# Fitting a helical minibinder to dihydrodipicolinate reductase

How does a helix grip a surface of strands and loops, where acidic side chains lie among arginines, exposed backbone and small nonpolar patches? Burying a polar group costs it its water, so shape and hydrogen bonding have to be solved together. That is the problem posed by this site on dihydrodipicolinate reductase from Alphaproteobacteria.

The target sequence, possibly one domain of the protein: MIIQLAAALLLQSMATDTLVDNALLVSGPEGAYTVFFEEDGTYTTNVGVAGNWHVDGDQFCVERETGAANCQPLIADLAIGNSWTGQNANGDDVTFTLIARE

The starting 85-residue minibinder: QSISELVEEALEIMEPIAARLGMSPEEAARLSRDIAQGYAFRVAYYKGNPERLKEIKKDVLYLAKNAEKLLERYVKAKRRAGGSQ

Structure prediction before any mutation:
């Protein structure tokens, strides 16, 4: 149990460290924008949207300052250039791409 | 008042704040372009959807009212992206 808990916490930490150290390109039908996650549980974007994030179990959850919220599975082993699909807070299909911070 | 007009007002509020926070004029202009483009795309995509357009208006009003807080977060994020200092 202690070894499993430590391994789970390490995997979550490595995944969130990767998101915090890099940036997330969100591409969808309403355009594309970049999300910058911070260690203090906040995020900002290059389109004037901001909010908070946290991990709940194996879920990565974000909440806009204006109230919209969404959770998605936390992806282990992310590397720059990796892409995956999910939904934005409005339920639209979007593509997430891990990119270097610029 | 249209969403594009509200965006322009929010960007006008942000301009002196960005300068005070030490953003270069070049970076501030790039951010303003990105914000204007982002809202323009969202409005076009949700044309004919009044509930979504109401949400977009709420976002831009929040930006105008909280410009300093949001810009402080953005500047912090960009300084970290520019290298470990």
């Amino acid at each position: 149990m202690i070894i499993q808990l430590a391994a789970a916490l390490l995997l979550q930490s490595m995944a969130t460290d990767t998101l915090v150290d890099n940036a997330l390109l969100v591409s969808g039908p309403e355009g594309a924008y970049t999300v910058f996650f911070e260690e203090d549980g906040t995020y900002t974007t290059n389109v004037g949207v901001a909010g908070n994030w946290h991990v709940d179990g194996d879920q990565f959850c974000v909440e806009r300052e204006t109230g919209a919220a969404n959770c998605q599975p936390l992806i282990a082993d992310l590397a720059i250039g990796n892409s995956w699909t999910g939904q934005n807070a409005n339920g639209d299909d979007v593509t997430f791409t891990l990119i270097a911070r610029e | 008042q249209s969403i594009s007009e509200l965006v322009e007002e929010a960007l006008e509020i942000m301009e002196p704040i960005a300068a005070r926070l030490g953003m270069s004029p070049e970076e501030a202009a790039r951010l303003s372009r990105d914000i204007a483009q982002g809202y323009a795309f969202r409005v076009a995509y949700y044309k004919g959807n009044p509930e979504r357009l109401k949400e977009i208006k709420k976002d831009v009003l929040y930006l105008a009212k909280n410009a300093e807080k949001l810009l402080e977060r953005y500047v912090k994020a960009k300084r970290r992206a520019g290298g470990s200092q």

All structures and outcomes here are computed rather than measured, and real binding may differ. Each candidate makes one mutation in the binder and is compared with the incumbent, the best design so far.

## R52K

What's R52K likely to do to binding? Prediction: likely diminish it sharply.

On binder helix 3, R52 rests against target N90 and hydrogen-bonds to its backbone. With lysine, the complex has no reliable placement. The charge is unchanged, so arginine's reach or shape may matter in this setting. The starting design stays.

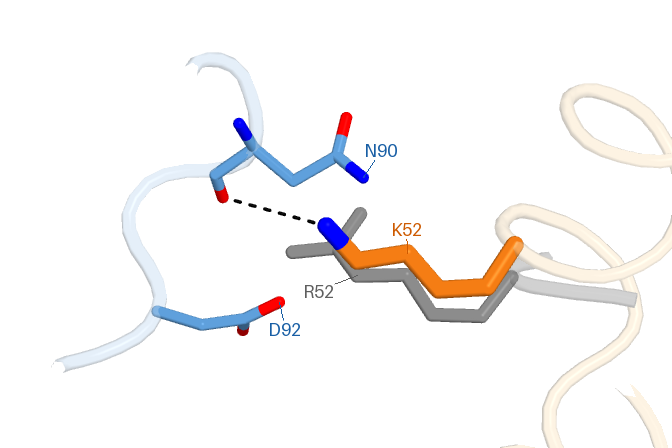
R52K near target N90 and D92, with the old side chain gray, the new one orange and target residues blue. Dashes in these pictures mark polar contacts in a single prediction; the text goes by what most predictions agree on, which may be fewer bonds.

## Y46N

Is Y46N beneficial, detrimental or neutral? Prediction: highly detrimental.

From helix 2, Y46 lies against target E30 and hydrogen-bonds to E30, N90 and D92. The candidate has no convincing pose and is dropped. Asparagine is probably too short to span these loops.

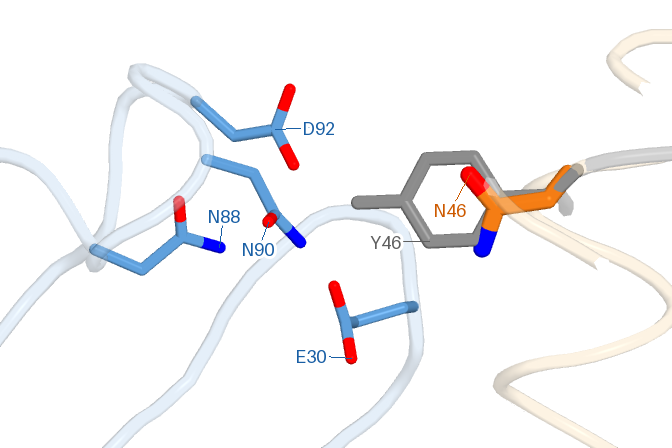
Y46N laid onto the earlier pose, with target E30, N88, N90 and D92.

## R80N

Does R80N weaken or strengthen binding? Prediction: it weakens it.

Late in helix 3, R80 forms a salt bridge with target E38 and hydrogen-bonds to the backbone of V20 and F37. Asparagine lacks both the charge and the length, and docking becomes uncertain. Arginine stays.

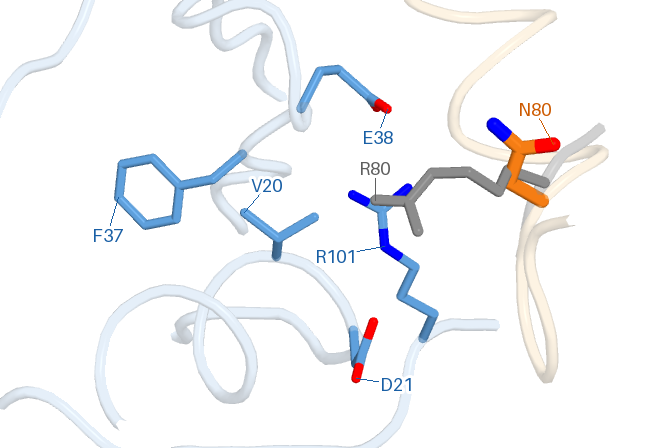
R80N beside target V20, F37, E38 and R101.

## I35S

How is I35S likely to affect binding? Prediction: likely diminish it greatly.

Helix 2 sets I35 against target V47 and G48. Small, polar serine presumably leaves that nonpolar patch poorly covered, and no dependable pose emerges. The incumbent holds.

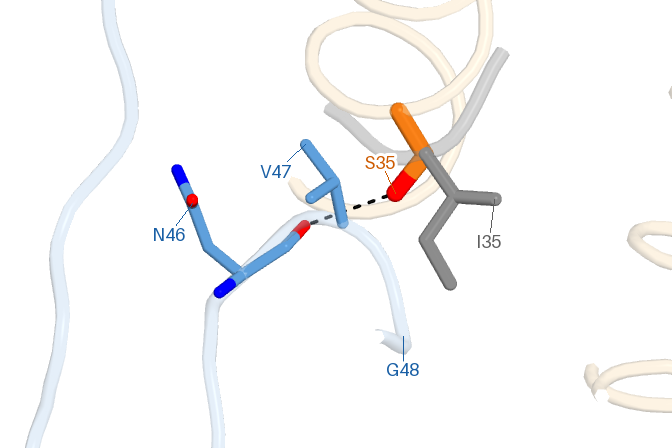
I35S with target N46, V47 and G48.

## R80Y

Which label fits R80Y: beneficial, detrimental or neutral? Prediction: detrimental.

Tyrosine is larger than asparagine, yet it too leaves the pose unresolved and is discarded. Both results suggest that arginine's charge and hydrogen-bond donors suit target E38 and the nearby backbone, despite the like charge of target R101.

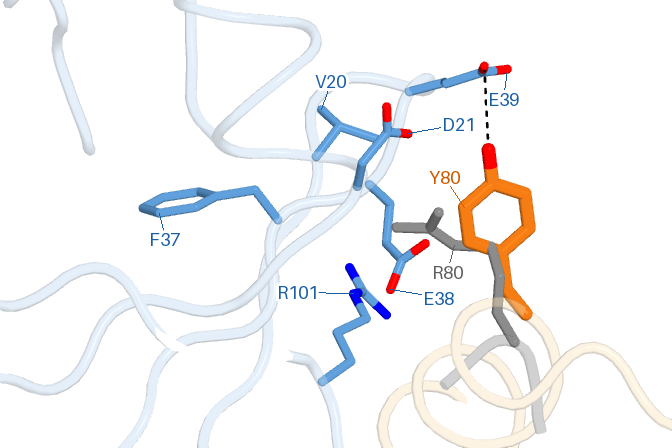
R80Y among target V20, F37, E38 and R101.

## Y45E

Does Y45E weaken or strengthen binding? Prediction: it weakens it considerably.

Y45, on helix 2, leans on target P29, a favorable pairing of aromatic ring and proline. Glutamate removes the ring and brings negative charge toward an acidic region. Either could explain why the candidate finds no clear placement, and Y45 stays.

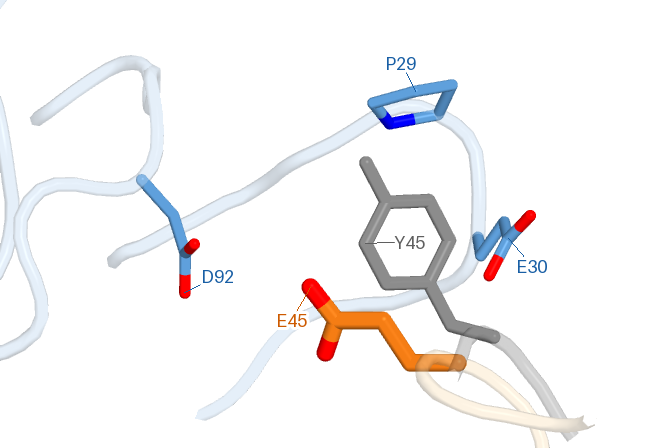
Y45E near target P29, E30 and D92.

## F41M

What's F41M likely to do to binding? Prediction: likely enhance it.

F41 on helix 2 only grazes target E30 and G31, whereas methionine settles against both. A flexible chain may follow this loop better than a rigid ring. Although binder R52 loses its hydrogen bond to the target's N90 backbone, this candidate becomes the incumbent.

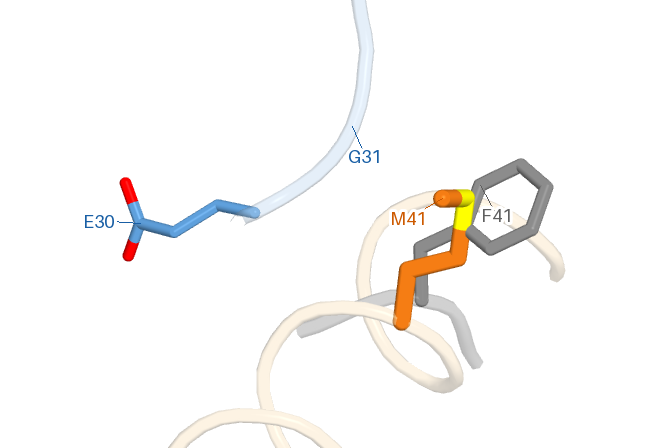
F41M beside target E30 and G31.

## E55A

Is E55A beneficial, detrimental or neutral? Prediction: strongly detrimental.

On helix 3, E55 just brushes target N90. Alanine makes no consistent target contact, while binder Y46 gains packing against N90. These small changes don't explain so large a drop. E55 is retained.

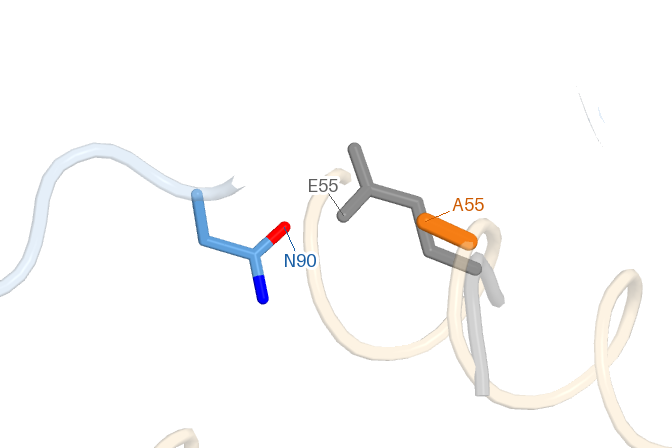
E55A next to target N90.

## G38Y

Does G38Y weaken or strengthen binding? Prediction: it strengthens it.

G38 on helix 2 scarcely reaches target E30 and V47. Tyrosine lies against target G31, Y33 and V47, apparently filling space that glycine leaves empty.

Elsewhere, binder R52 regains the target's N90 backbone and forms a salt bridge with D92, while binder K69 pairs with target E65. Binder I35 loses contact with target G48, M41 slips off target E30, and Y46 gives up its hydrogen bond to E30. The new incumbent carries M41 and Y38.

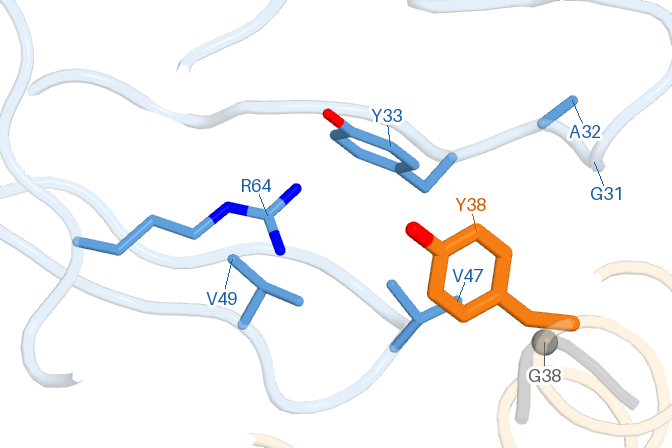
G38Y with target G31, A32, Y33 and V47.

## Y62E

How is Y62E likely to affect binding? Prediction: likely diminish it severely.

Midway along helix 3, Y62 covers target E65 and T66 and hydrogen-bonds to E65. Glutamate would replace that broad surface with a repelling charge, a plausible reason why no trustworthy pose appears. Tyrosine stays.

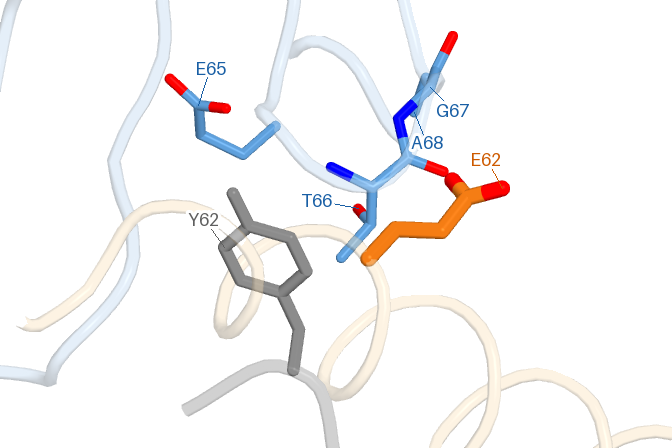
Y62E laid onto the earlier pose, near target E65 and T66.

## A77G

Which label fits A77G: beneficial, detrimental or neutral? Prediction: detrimental.

A77 on helix 3 nestles against target F36. Glycine keeps the backbone hydrogen bond to target R101 but loses that packing, and binder K78 and A81 lose theirs against target F36 and E102, respectively. Alanine, which stays, probably supplies both a snug methyl group and a steadier helix.

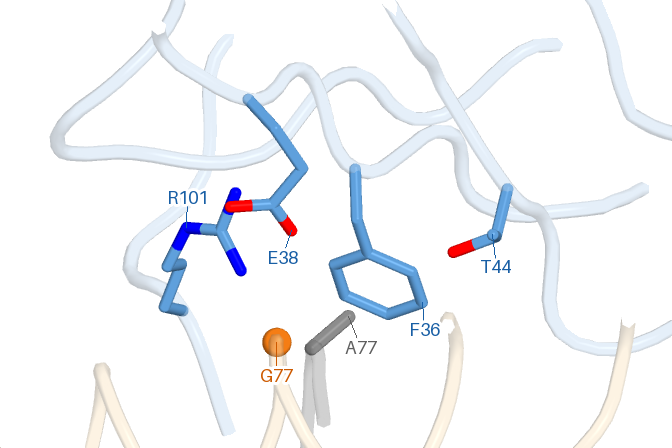
A77G near target F36 and R101.

## R42F

Does R42F weaken or strengthen binding? Prediction: it weakens it substantially.

In the incumbent, R42 on helix 2 forms a salt bridge with target D92 while lying near target R64. Phenylalanine would remove the repulsion from R64 but also the bridge, and the pose becomes unreliable. The positive charge seems worth its cost, and R42 remains.

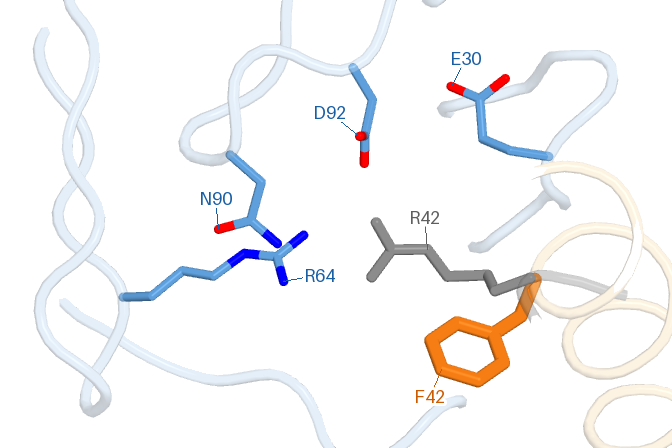
R42F laid onto the earlier pose, with target E30, R64, N90 and D92.

## D59W

What's D59W likely to do to binding? Prediction: likely diminish it greatly.

D59 on helix 3 pairs with target R64 and hydrogen-bonds to T66. Tryptophan cannot balance that charge and may crowd the interface. The candidate lacks a credible docking arrangement and is set aside.

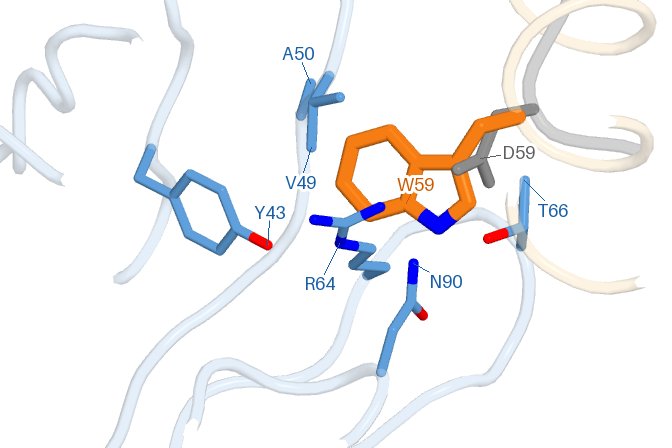
D59W laid onto the earlier pose, near target V49, R64, T66 and N90.

## L63P

Is L63P beneficial, detrimental or neutral? Prediction: highly detrimental.

L63 makes only glancing contact with target G48, yet the proline candidate has no settled pose. Proline lacks the backbone NH that a helix needs, so distortion of helix 3 is the likelier cause. Leucine stays.

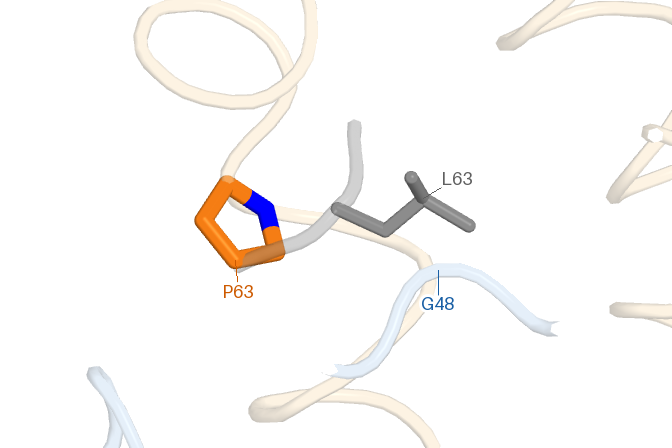
L63P laid onto the earlier pose, beside target G48.

## R52K, with M41 and Y38 in place

Does R52K weaken or strengthen binding in this background? Prediction: it strengthens it.

Lysine keeps arginine's hydrogen bond to the target's N90 backbone and its salt bridge with D92. Binder E55 now packs against and hydrogen-bonds to N90, and binder D59 switches its hydrogen bond from target T66 to N90. This candidate becomes the incumbent.

The same mutation fares badly in the starting design, where R52 has no bridge to D92. Perhaps the intervening mutations position the loop within lysine's reach, letting the slimmer side chain make room for its neighbors.

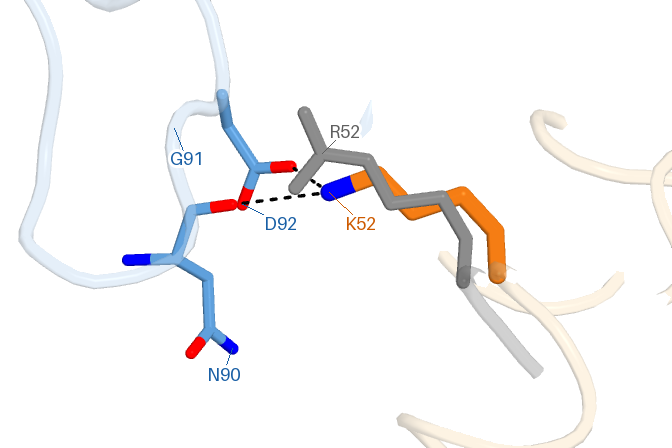
R52K with target N90, G91 and D92.

## I35M

How is I35M likely to affect binding? Prediction: likely little or nothing.

Methionine preserves isoleucine's contact with target V47 and extends to N46, while binder Y39 gains a hydrogen bond to the target's V47 backbone. The additions bring no clear advantage, so I35 stays. Taken with the serine result, this suggests that nonpolar bulk matters here more than exact shape.

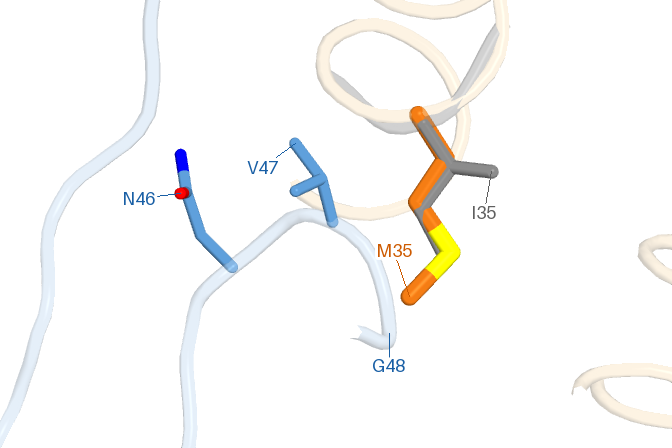
I35M beside target N46, V47 and G48.

## What this target wants from a binder

The best design combines F41M, G38Y and R52K. It is predicted to bind far better than the start, with a confidently modelled interface.

Its sequence: QSISELVEEALEIMEPIAARLGMSPEEAARLSRDIAQYYAMRVAYYKGNPEKLKEIKKDVLYLAKNAEKLLERYVKAKRRAGGSQ

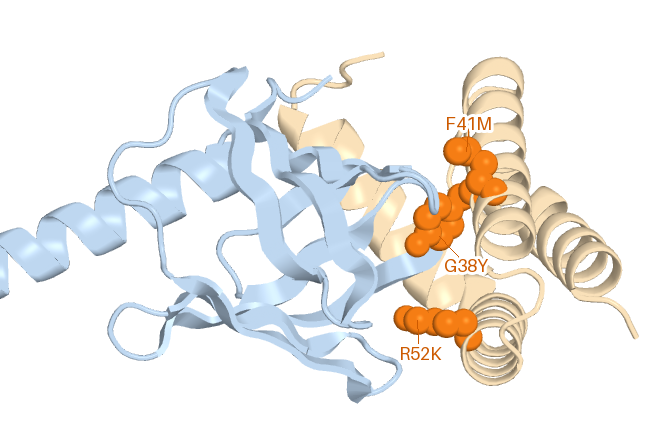
The final complex, with the target pale blue, the binder pale orange and side chains that differ from the start as orange spheres.

On binder helix 2, the predictions favor close packing: a sizable nonpolar residue at 35 against target V47, tyrosine at 38 across G31 to Y33, and methionine at 41 against G31. Binder Y45 and Y46 cover target P29 and E30, while Y46 and the positive R42 engage target D92.

On helix 3, they favor matched polar groups. Binder K52, E55 and D59 gather around target N90, with lysine preferred only in the background containing M41 and Y38. Binder Y62 lies over target E65 and T66, A77 fits against target F36, and R80 pairs with target E38. Binder K69 and R73 also bridge to target E65, and K76 to D40, though no candidate tests them.

The predictions argue against glutamate in place of the tyrosines at 45 and 62, short polar residues at 35 and 46, and uncharged replacements at 42, 55, 59 and 80. They also disfavor proline at 63 and glycine at 77, both poor helix formers.